The target was immunity protein Imm1 from Streptoalloteichus, or possibly one domain of it. The binding site covered a set of strands carrying His6, His8, Gln10, Lys64 and Phe79, along with nearby loops, including the stretch from Phe53 to His61 and those holding Lys40, Asp104 and Trp148.

Target sequence: MTYSAHFHLQARQGAFSEAARTDDELARLFERLTEAKGIKHNPSLHIVERPRFGPAEVPDHGLKLDVDVAAGIGALAYFGPDFSAPSMSLSEPEIPHAPVLYRDRGIGEPFPANAVIPLEKVREAVLEFRRSGGRRPTCVEWQEADEW

Starting design: MSKEQIEFLRREADPILRFFLDEIIFYRNNPNGLPPLPEDVSPEEREAVLEEELEDFEEWLDEQEKQ

This is the structural model for those sequences.
Amino acid sequence: MTYSAHFHLQARQGAFSEAARTDDELARLFERLTEAKGIKHNPSLHIVERPRFGPAEVPDHGLKLDVDVAAGIGALAYFGPDFSAPSMSLSEPEIPHAPVLYRDRGIGEPFPANAVIPLEKVREAVLEFRRSGGRRPTCVEWQEADEW
Amino acid sequence: MSKEQIEFLRREADPILRFFLDEIIFYRNNPNGLPPLPEDVSPEEREAVLEEELEDFEEWLDEQEKQ
């Protein structure tokens, strides 16, 4: 089955929600993220073909991220039914002197420093997330997230 | 829905809704589509929306469990 990734971004120049059905389409949406200025809230992804739940019609899985393109880094948060708790990316070894990244940009909630990974790993994870139908990407190491 | 699915959603309702809260608020403020930018929402209003959404979600789960 071919999965579509829903990609949502709110930035200074506007917001978009778009579905990507191929690696090339999703890579293009990721490049729009890397080109965006004034990101207001963490970009988020989920799989279009999977069911939604409750009055707000939310998925039971998701990938959320933050990036610093100039520094060449990012960080990821994941949740889904295969795991009892949300996860965040884990660097090994930790990147020295990395800028702070946010697990919630709206309130300034930071990722721990050891969640910061190379931007290329974030890109790979985003692509794998779609291919797998929303499973936690295996190209990244993970740790349990503290209280969300 | 299976019992396991209901249990997962009930356990994870708060983190799930927090994960999507900014998008939920965005669509509430832009019901006809994606306009250029939403107005900023105060932290207090954000938490009030979450509390409302949690209450509605848990009521929905209670209804699913009866079926």
């Amino acid at each position: 089955m071919t999965y579509s990734a829903h990609f949502h971004l709110q930035a200074r120049q506007g917001a978009f929600s778009e579905a990507a059905r191929t690696d090339d389409e999703l890579a293009r949406l990721f490049e729009r993220l890397t080109e965006a200025k004034g990101i207001k809230h963490n970009p988020s992804l989920h799989i279009v073909e999977r069911p939604r739940f409750g009055p707000a019609e939310v998925p039971d899985h998701g990938l959320k991220l933050d990036v610093d393109v100039a520094a060449g880094i990012g960080a990821l948060a994941y949740f889904g039914p295969d795991f009892s708790a949300p996860s965040m990316s884990l660097s090994e070894p930790e990147i020295p002197h990395a800028p702070v990244l946010y697990r919630d940009r709206g309130i300034g909630e930071p990722f721990p420093a050891n969640a910061v990974i190379p931007l290329e790993k974030v890109r790979e994870a985003v692509l794998e997330f779609r291919r797998s139908g929303g499973r936690r990407p295996t190209c990244v190491e993970w740790q349990e997230a503290d209280e969300w | 829905m299976s019992k396991e699915q209901i249990e997962f959603l009930r356990r994870e309702a708060d983190p799930i809704l927090r994960f999507f809260l900014d998008e939920i608020i965005f669509y509430r403020n832009n019901p006809n589509g994606l306009p250029p930018l939403p107005e900023d929402v105060s932290p207090e209003e954000r938490e009030a929306v979450l509390e409302e959404e949690l209450e509605d979600f848990e009521e929905w789960l209670d209804e699913q469990e009866k079926q």

All structures and outcomes here were computed, and no experiment supports them. The design was a 67-residue minibinder whose first helix made most of the contacts, followed by a loop and a second helix that also reached the target. Each round modified the parent sequence, meaning the best design so far, and was compared with it. Changes always refer to the binder.

Round 1 made F8Q in the first helix, which was predicted to be strongly deleterious. The binder's Phe8 had rested against Gly80 and Pro81 of the target, and with glutamine the model could not place the binder reliably. Glycine and proline offer a compact surface that suits a flat ring, so a flexible polar amide was probably a poor substitute. The change was dropped.

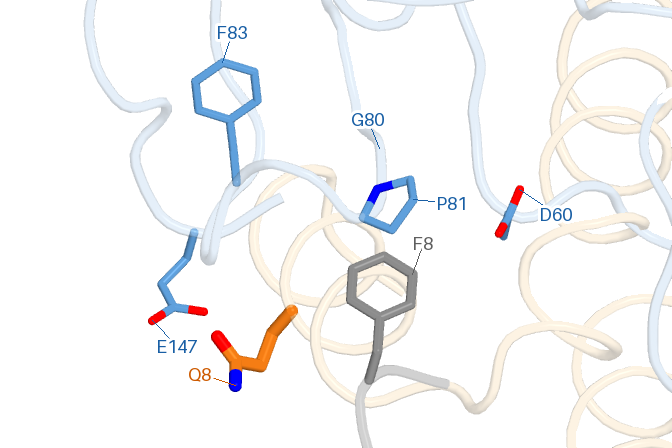
F8Q laid onto the parent pose near target Gly80 and Pro81, with the old side chain gray, the new one orange and target residues blue. Each close-up shows one of several predicted models, with close polar atoms joined by dashes; the description keeps to bonds found in a majority of the models.

Round 2 combined L9V and F26L, both in the first helix, and ranked far worse. Val9 still met the target's Phe53, as leucine had. Phe26 had covered target His8, Gln10 and Ala15, whereas Leu26 held only Gln10. The binder also shifted, losing the hydrogen bonds from its Asp22 to target Gln10 and from its Glu23 to target His6. Losing a broad ring over the strands was a plausible cause, but neither change was tested alone, and neither was kept.

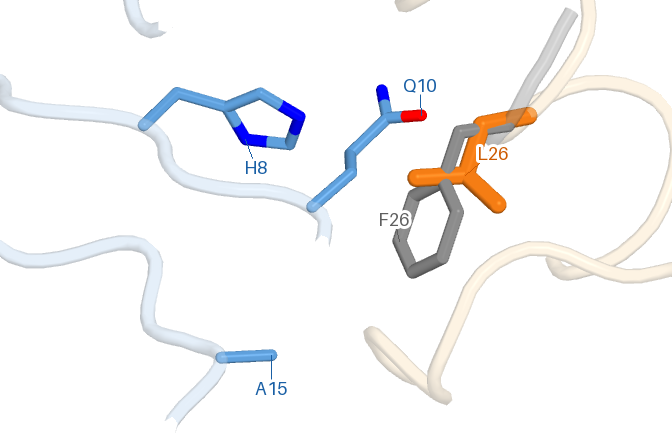
F26L beside the target's His8, Gln10 and Ala15.

With R46A in round 3, the binder was much less likely to bind, by the model. Arg46, on the second helix, had formed a salt bridge with the target's Asp104, and the alanine variant had no dependable pose. The binder's Asp22 also lay near Asp104, so the arginine may have been offsetting repulsion between the two acids. Arg46 stayed.

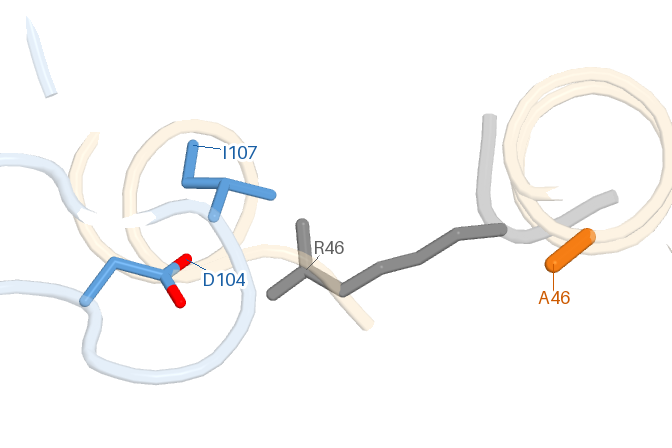
R46A laid onto the parent pose, with target Asp104 and Ile107.

Round 4 tried E53V in the second helix, and the variant was predicted to bind far worse. The binder's Glu53 had only grazed target Ala56, yet the valine version could not be positioned with confidence. So slight a contact did not explain the result. Valine's branched side chain is less comfortable in a helix, which may have mattered, and the glutamate was retained.

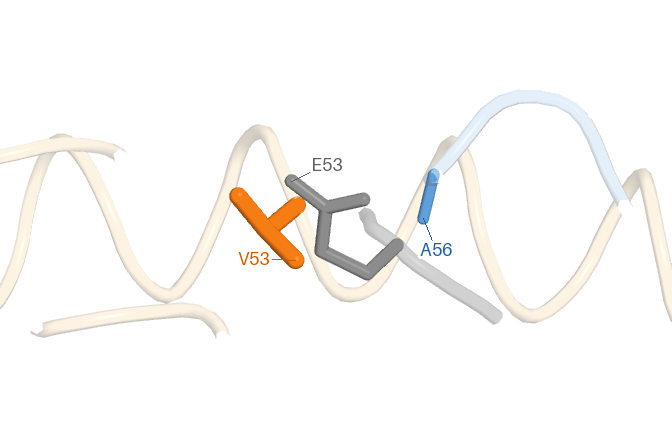
E53V next to the target's Ala56.

Round 5 paired R11Y with R18F in the first helix and ranked worse. Arg11 had no consistent partner on the target, and Tyr11 merely brushed Ser84. Phe18 lay against target Trp148, as Arg18 had. The contacts gave no clear reason for the decline, though removing two positive charges from an already acidic binder could have played a part. Both arginines remained.

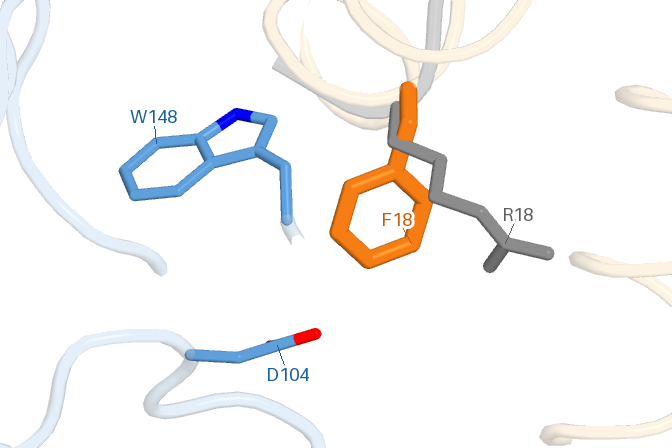
R18F with the target's Asp104 and Trp148.

W60F and Q64E, made together in round 6, were predicted to be highly deleterious. On the second helix, Trp60 had spread across target Phe53, Gly54 and Pro55, while Gln64 had no lasting contact. No trustworthy complex emerged. A smaller ring might have covered that loop less well, but the added negative charge could also have contributed, and the pair was discarded without being separated.

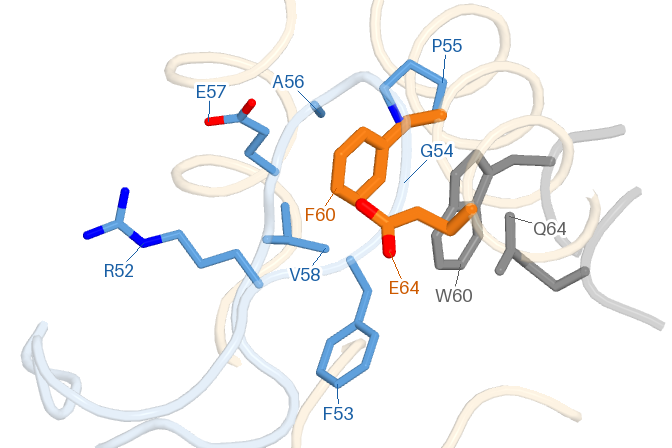
W60F and Q64E laid onto the parent pose, along the target loop from Arg52 to Val58.

Round 7 introduced F20I in the first helix, a change predicted to be neutral. Phe20 had sat against target Val58, Pro59 and Phe79, and isoleucine kept Val58 and Pro59. Elsewhere, binder Pro38 gained contact with target Gln10, while binder Leu17, Glu23 and Phe26 lost their contacts with target Val58, His6 and Ala15, respectively. A ring was evidently not essential here, but without a gain the parent sequence stood.

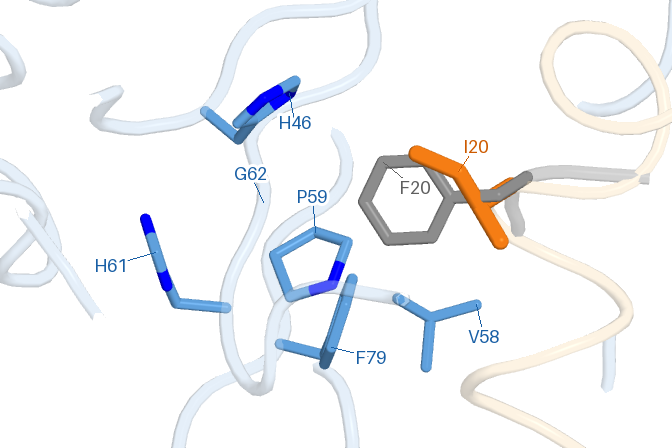
F20I among the target's Val58, Pro59 and Phe79.

In round 8, F8H ranked much worse. As with glutamine, the model found no convincing pose once the phenyl ring over target Gly80 and Pro81 was replaced. Histidine is flat and aromatic, but smaller and more polar, which suggested that this spot needed a hydrophobic face and that a ring alone was not enough. Phe8 was kept.

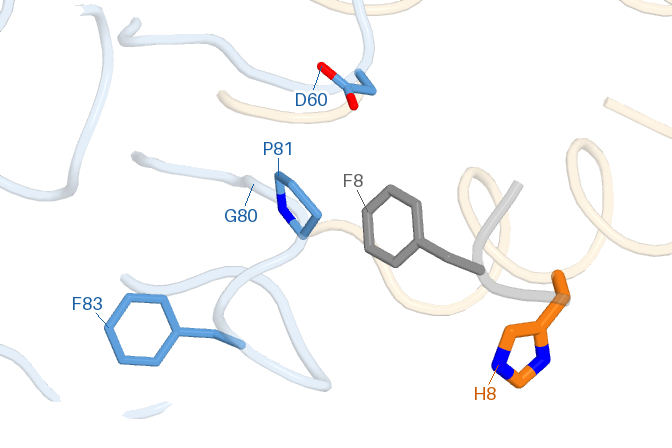
F8H laid onto the parent pose near target Asp60, Gly80, Pro81 and Phe83.

Round 9 tested F20L, and the binder was predicted to bind worse. Leucine preserved the contacts with target Val58, Pro59 and Phe79, and binder Phe19 picked up target Tyr78. However, the binder's Ile16 and Leu17 both came off target Val58, and its Glu23 lost the hydrogen bond to target His6. Some of those losses had also accompanied isoleucine, so the contacts did not clearly explain why leucine fared worse. It was not adopted.

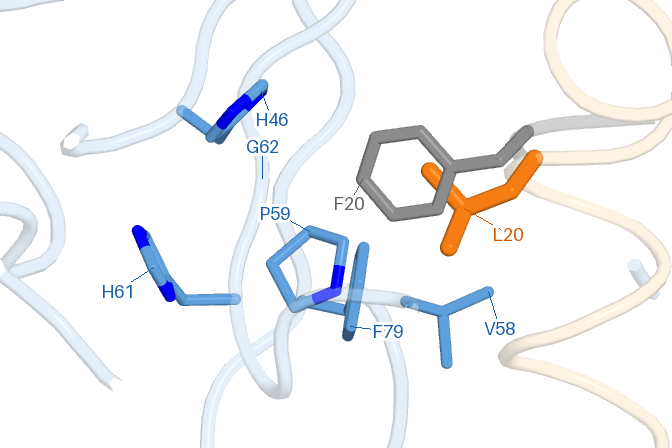
F20L with the target's Val58, Pro59 and Phe79.

F57W, in round 10, left the binder far less likely to bind, by the model. Phe57 on the second helix had nestled against target Phe53 and Gly54, and tryptophan gave no reliable placement. With the binder's Trp60 already on the same loop, there may have been too little room for another double ring. The parent sequence kept its phenylalanine.

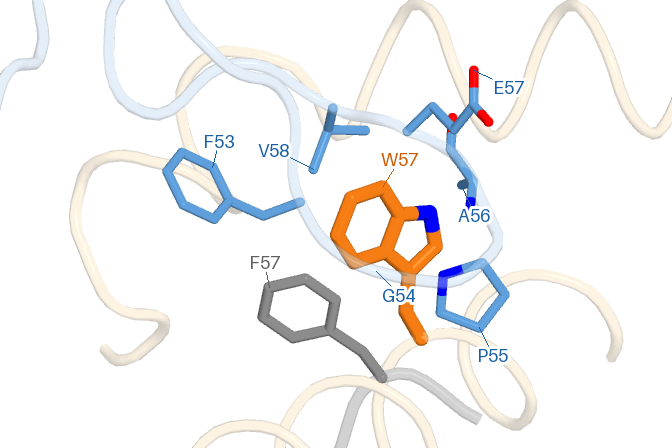
F57W laid onto the parent pose, beside target Phe53, Gly54 and Pro55.

Round 11 brought Q5R and R11Q into the first helix, and the result ranked far worse. Gln5 had made only glancing contact with target Phe53 and Arg11 had no regular partner, yet the variant's pose was uncertain. The contacts could not account for this. Both rounds that replaced Arg11 had gone badly, but each included another change, so its role remained open. Neither change was carried forward.

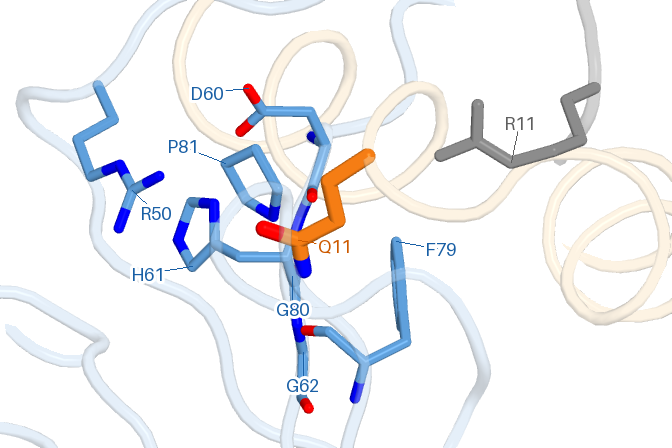
R11Q laid onto the parent pose, with target residues including Asp60, His61 and Phe79.

Round 12 made P35A in the loop between the helices, which was predicted to be beneficial. Proline and alanine each only skimmed the target's Ala15, so no new contact explained the gain. Releasing proline's backbone constraint may have let the loop settle more comfortably. This variant became the parent sequence.

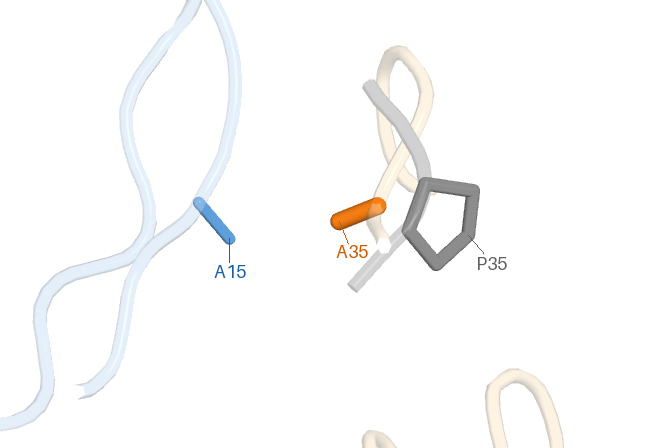
P35A near the target's Ala15.

F20Y ranked about level with the new parent sequence in round 13. Tyrosine maintained the packing on target Val58, Pro59 and Phe79 and added a hydrogen bond to the backbone of target His61, while binder Phe19 lost touch with target Ala77. A hydroxyl must give up water to form such a bond, which may be why there was no net gain. Phe20 stayed in place.

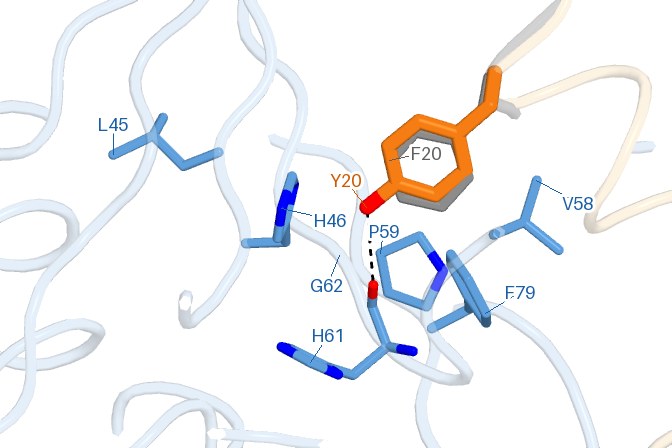
F20Y with target Val58, Pro59, His61 and Phe79.

Round 14 tried P38V in the binder's loop, and the prediction was essentially neutral. Proline had made only light contact with target Lys40, whereas valine packed against Gln10, Ala11, Gly14, Ala15 and Lys40. The wider contact brought no advantage, perhaps because it was offset by a loss of loop rigidity, and the change was left out.

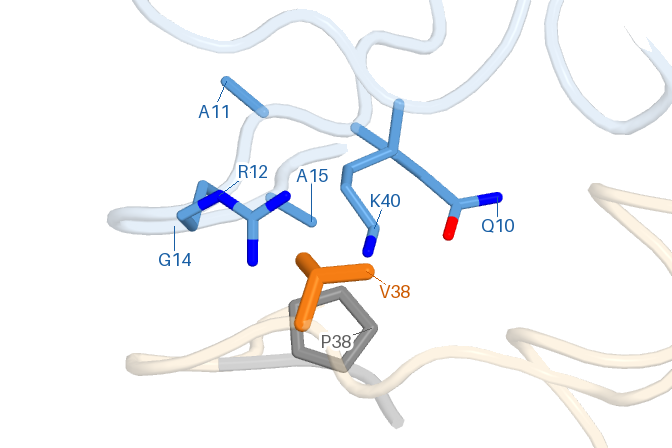
P38V beside the target's Gln10, Ala11, Gly14, Ala15 and Lys40.

Round 15 combined F20L with the loop change E39R and was predicted to bind much worse. Leu20 held target Val58 and Pro59 but not Phe79. Glu39 had lain at the edge of target Lys40, while Arg39 just reached Gln10. Binder Pro38 gained target Gln10, but Leu17 left target Val58, and binder Asp22 and Glu23 lost their hydrogen bonds to target Gln10 and Ser44. Leucine had already been unfavorable on the earlier parent sequence, and a positive charge near the target's Lys40 may have compounded that. Both changes were dropped.

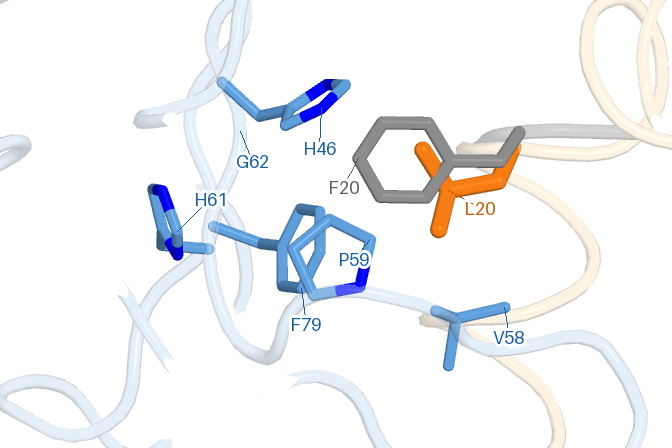
F20L shown with target His46, Val58, Pro59 and Phe79.

Round 16 made P15V and L17F in the first helix, and the pair ranked better. Pro15 had scarcely reached target Pro86 and Trp148, but valine packed against both and against Phe79. Phe17 kept leucine's contact with target Val58 and extended to Ala56. The backbone hydrogen bond to target Lys64 passed from binder Phe19 to Arg18, binder Phe20 traded target Val58 for Ser44, and binder Glu23 switched its hydrogen bond from target Ser44 to Ser17. Fuller nonpolar coverage probably helped, as might removing a proline from the helix, though the credit could not be divided. Both changes were kept.

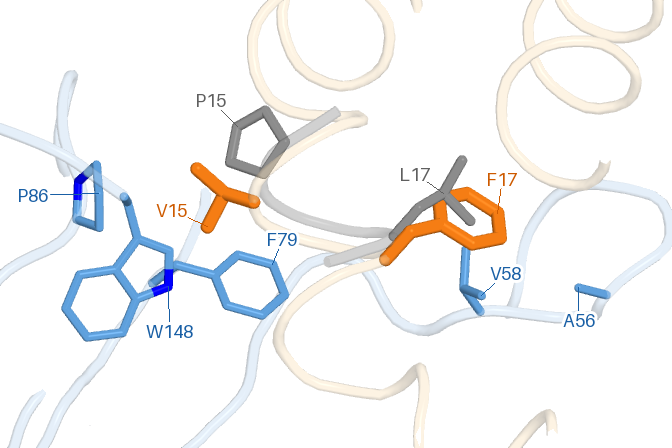
P15V and L17F with the target's Ala56, Val58, Phe79, Pro86 and Trp148.

That variant was the best design overall. Carrying P15V, L17F and P35A, it ranked far better than the starting design and had a confidently predicted interface.

Final design: MSKEQIEFLRREADVIFRFFLDEIIFYRNNPNGLAPLPEDVSPEEREAVLEEELEDFEEWLDEQEKQ

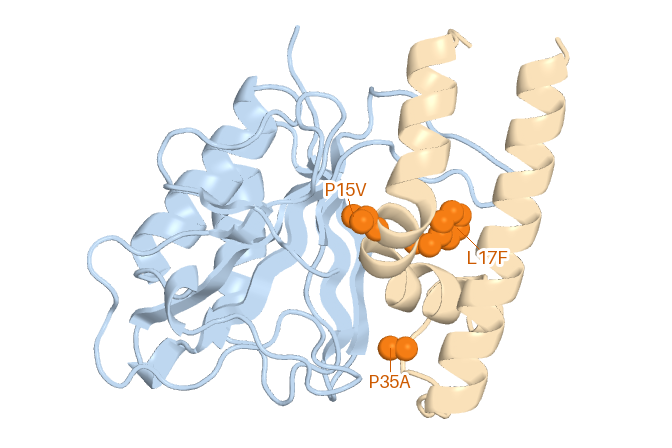
The final complex, with the target pale blue, the binder pale orange and the side chains that differ from the start as orange spheres.

For this target, the predictions favored a hydrophobic first helix over the region around target Val58 and Phe79. Binder Val15, Ile16, Phe17, Phe19 and Phe20 formed that face, with Phe19 lying across the strands, and Phe8 supplied a nonpolar ring for target Gly80 and Pro81. Position 20 accepted isoleucine or tyrosine, though not as improvements, and did worse with leucine. Binder Phe57 and Trp60 covered the target's Phe53 loop, and Phe26 covered target His8, Gln10 and Ala15, although the evidence for Trp60 and Phe26 came from paired changes.

The favored design also had a positive side chain at position 46 for target Asp104, an acidic Asp40 for target Lys40, and hydrogen bonds from binder Asp22, Glu23 and Tyr27, of which only Arg46 was changed directly. In the loop, alanine was preferred to proline at position 35. The predictions argued against polar residues at position 8, tryptophan at 57, valine at 53 and removing the charge at 46. Extra contacts did not guarantee a better ranking, and residues that hardly met the target were not necessarily safe to change.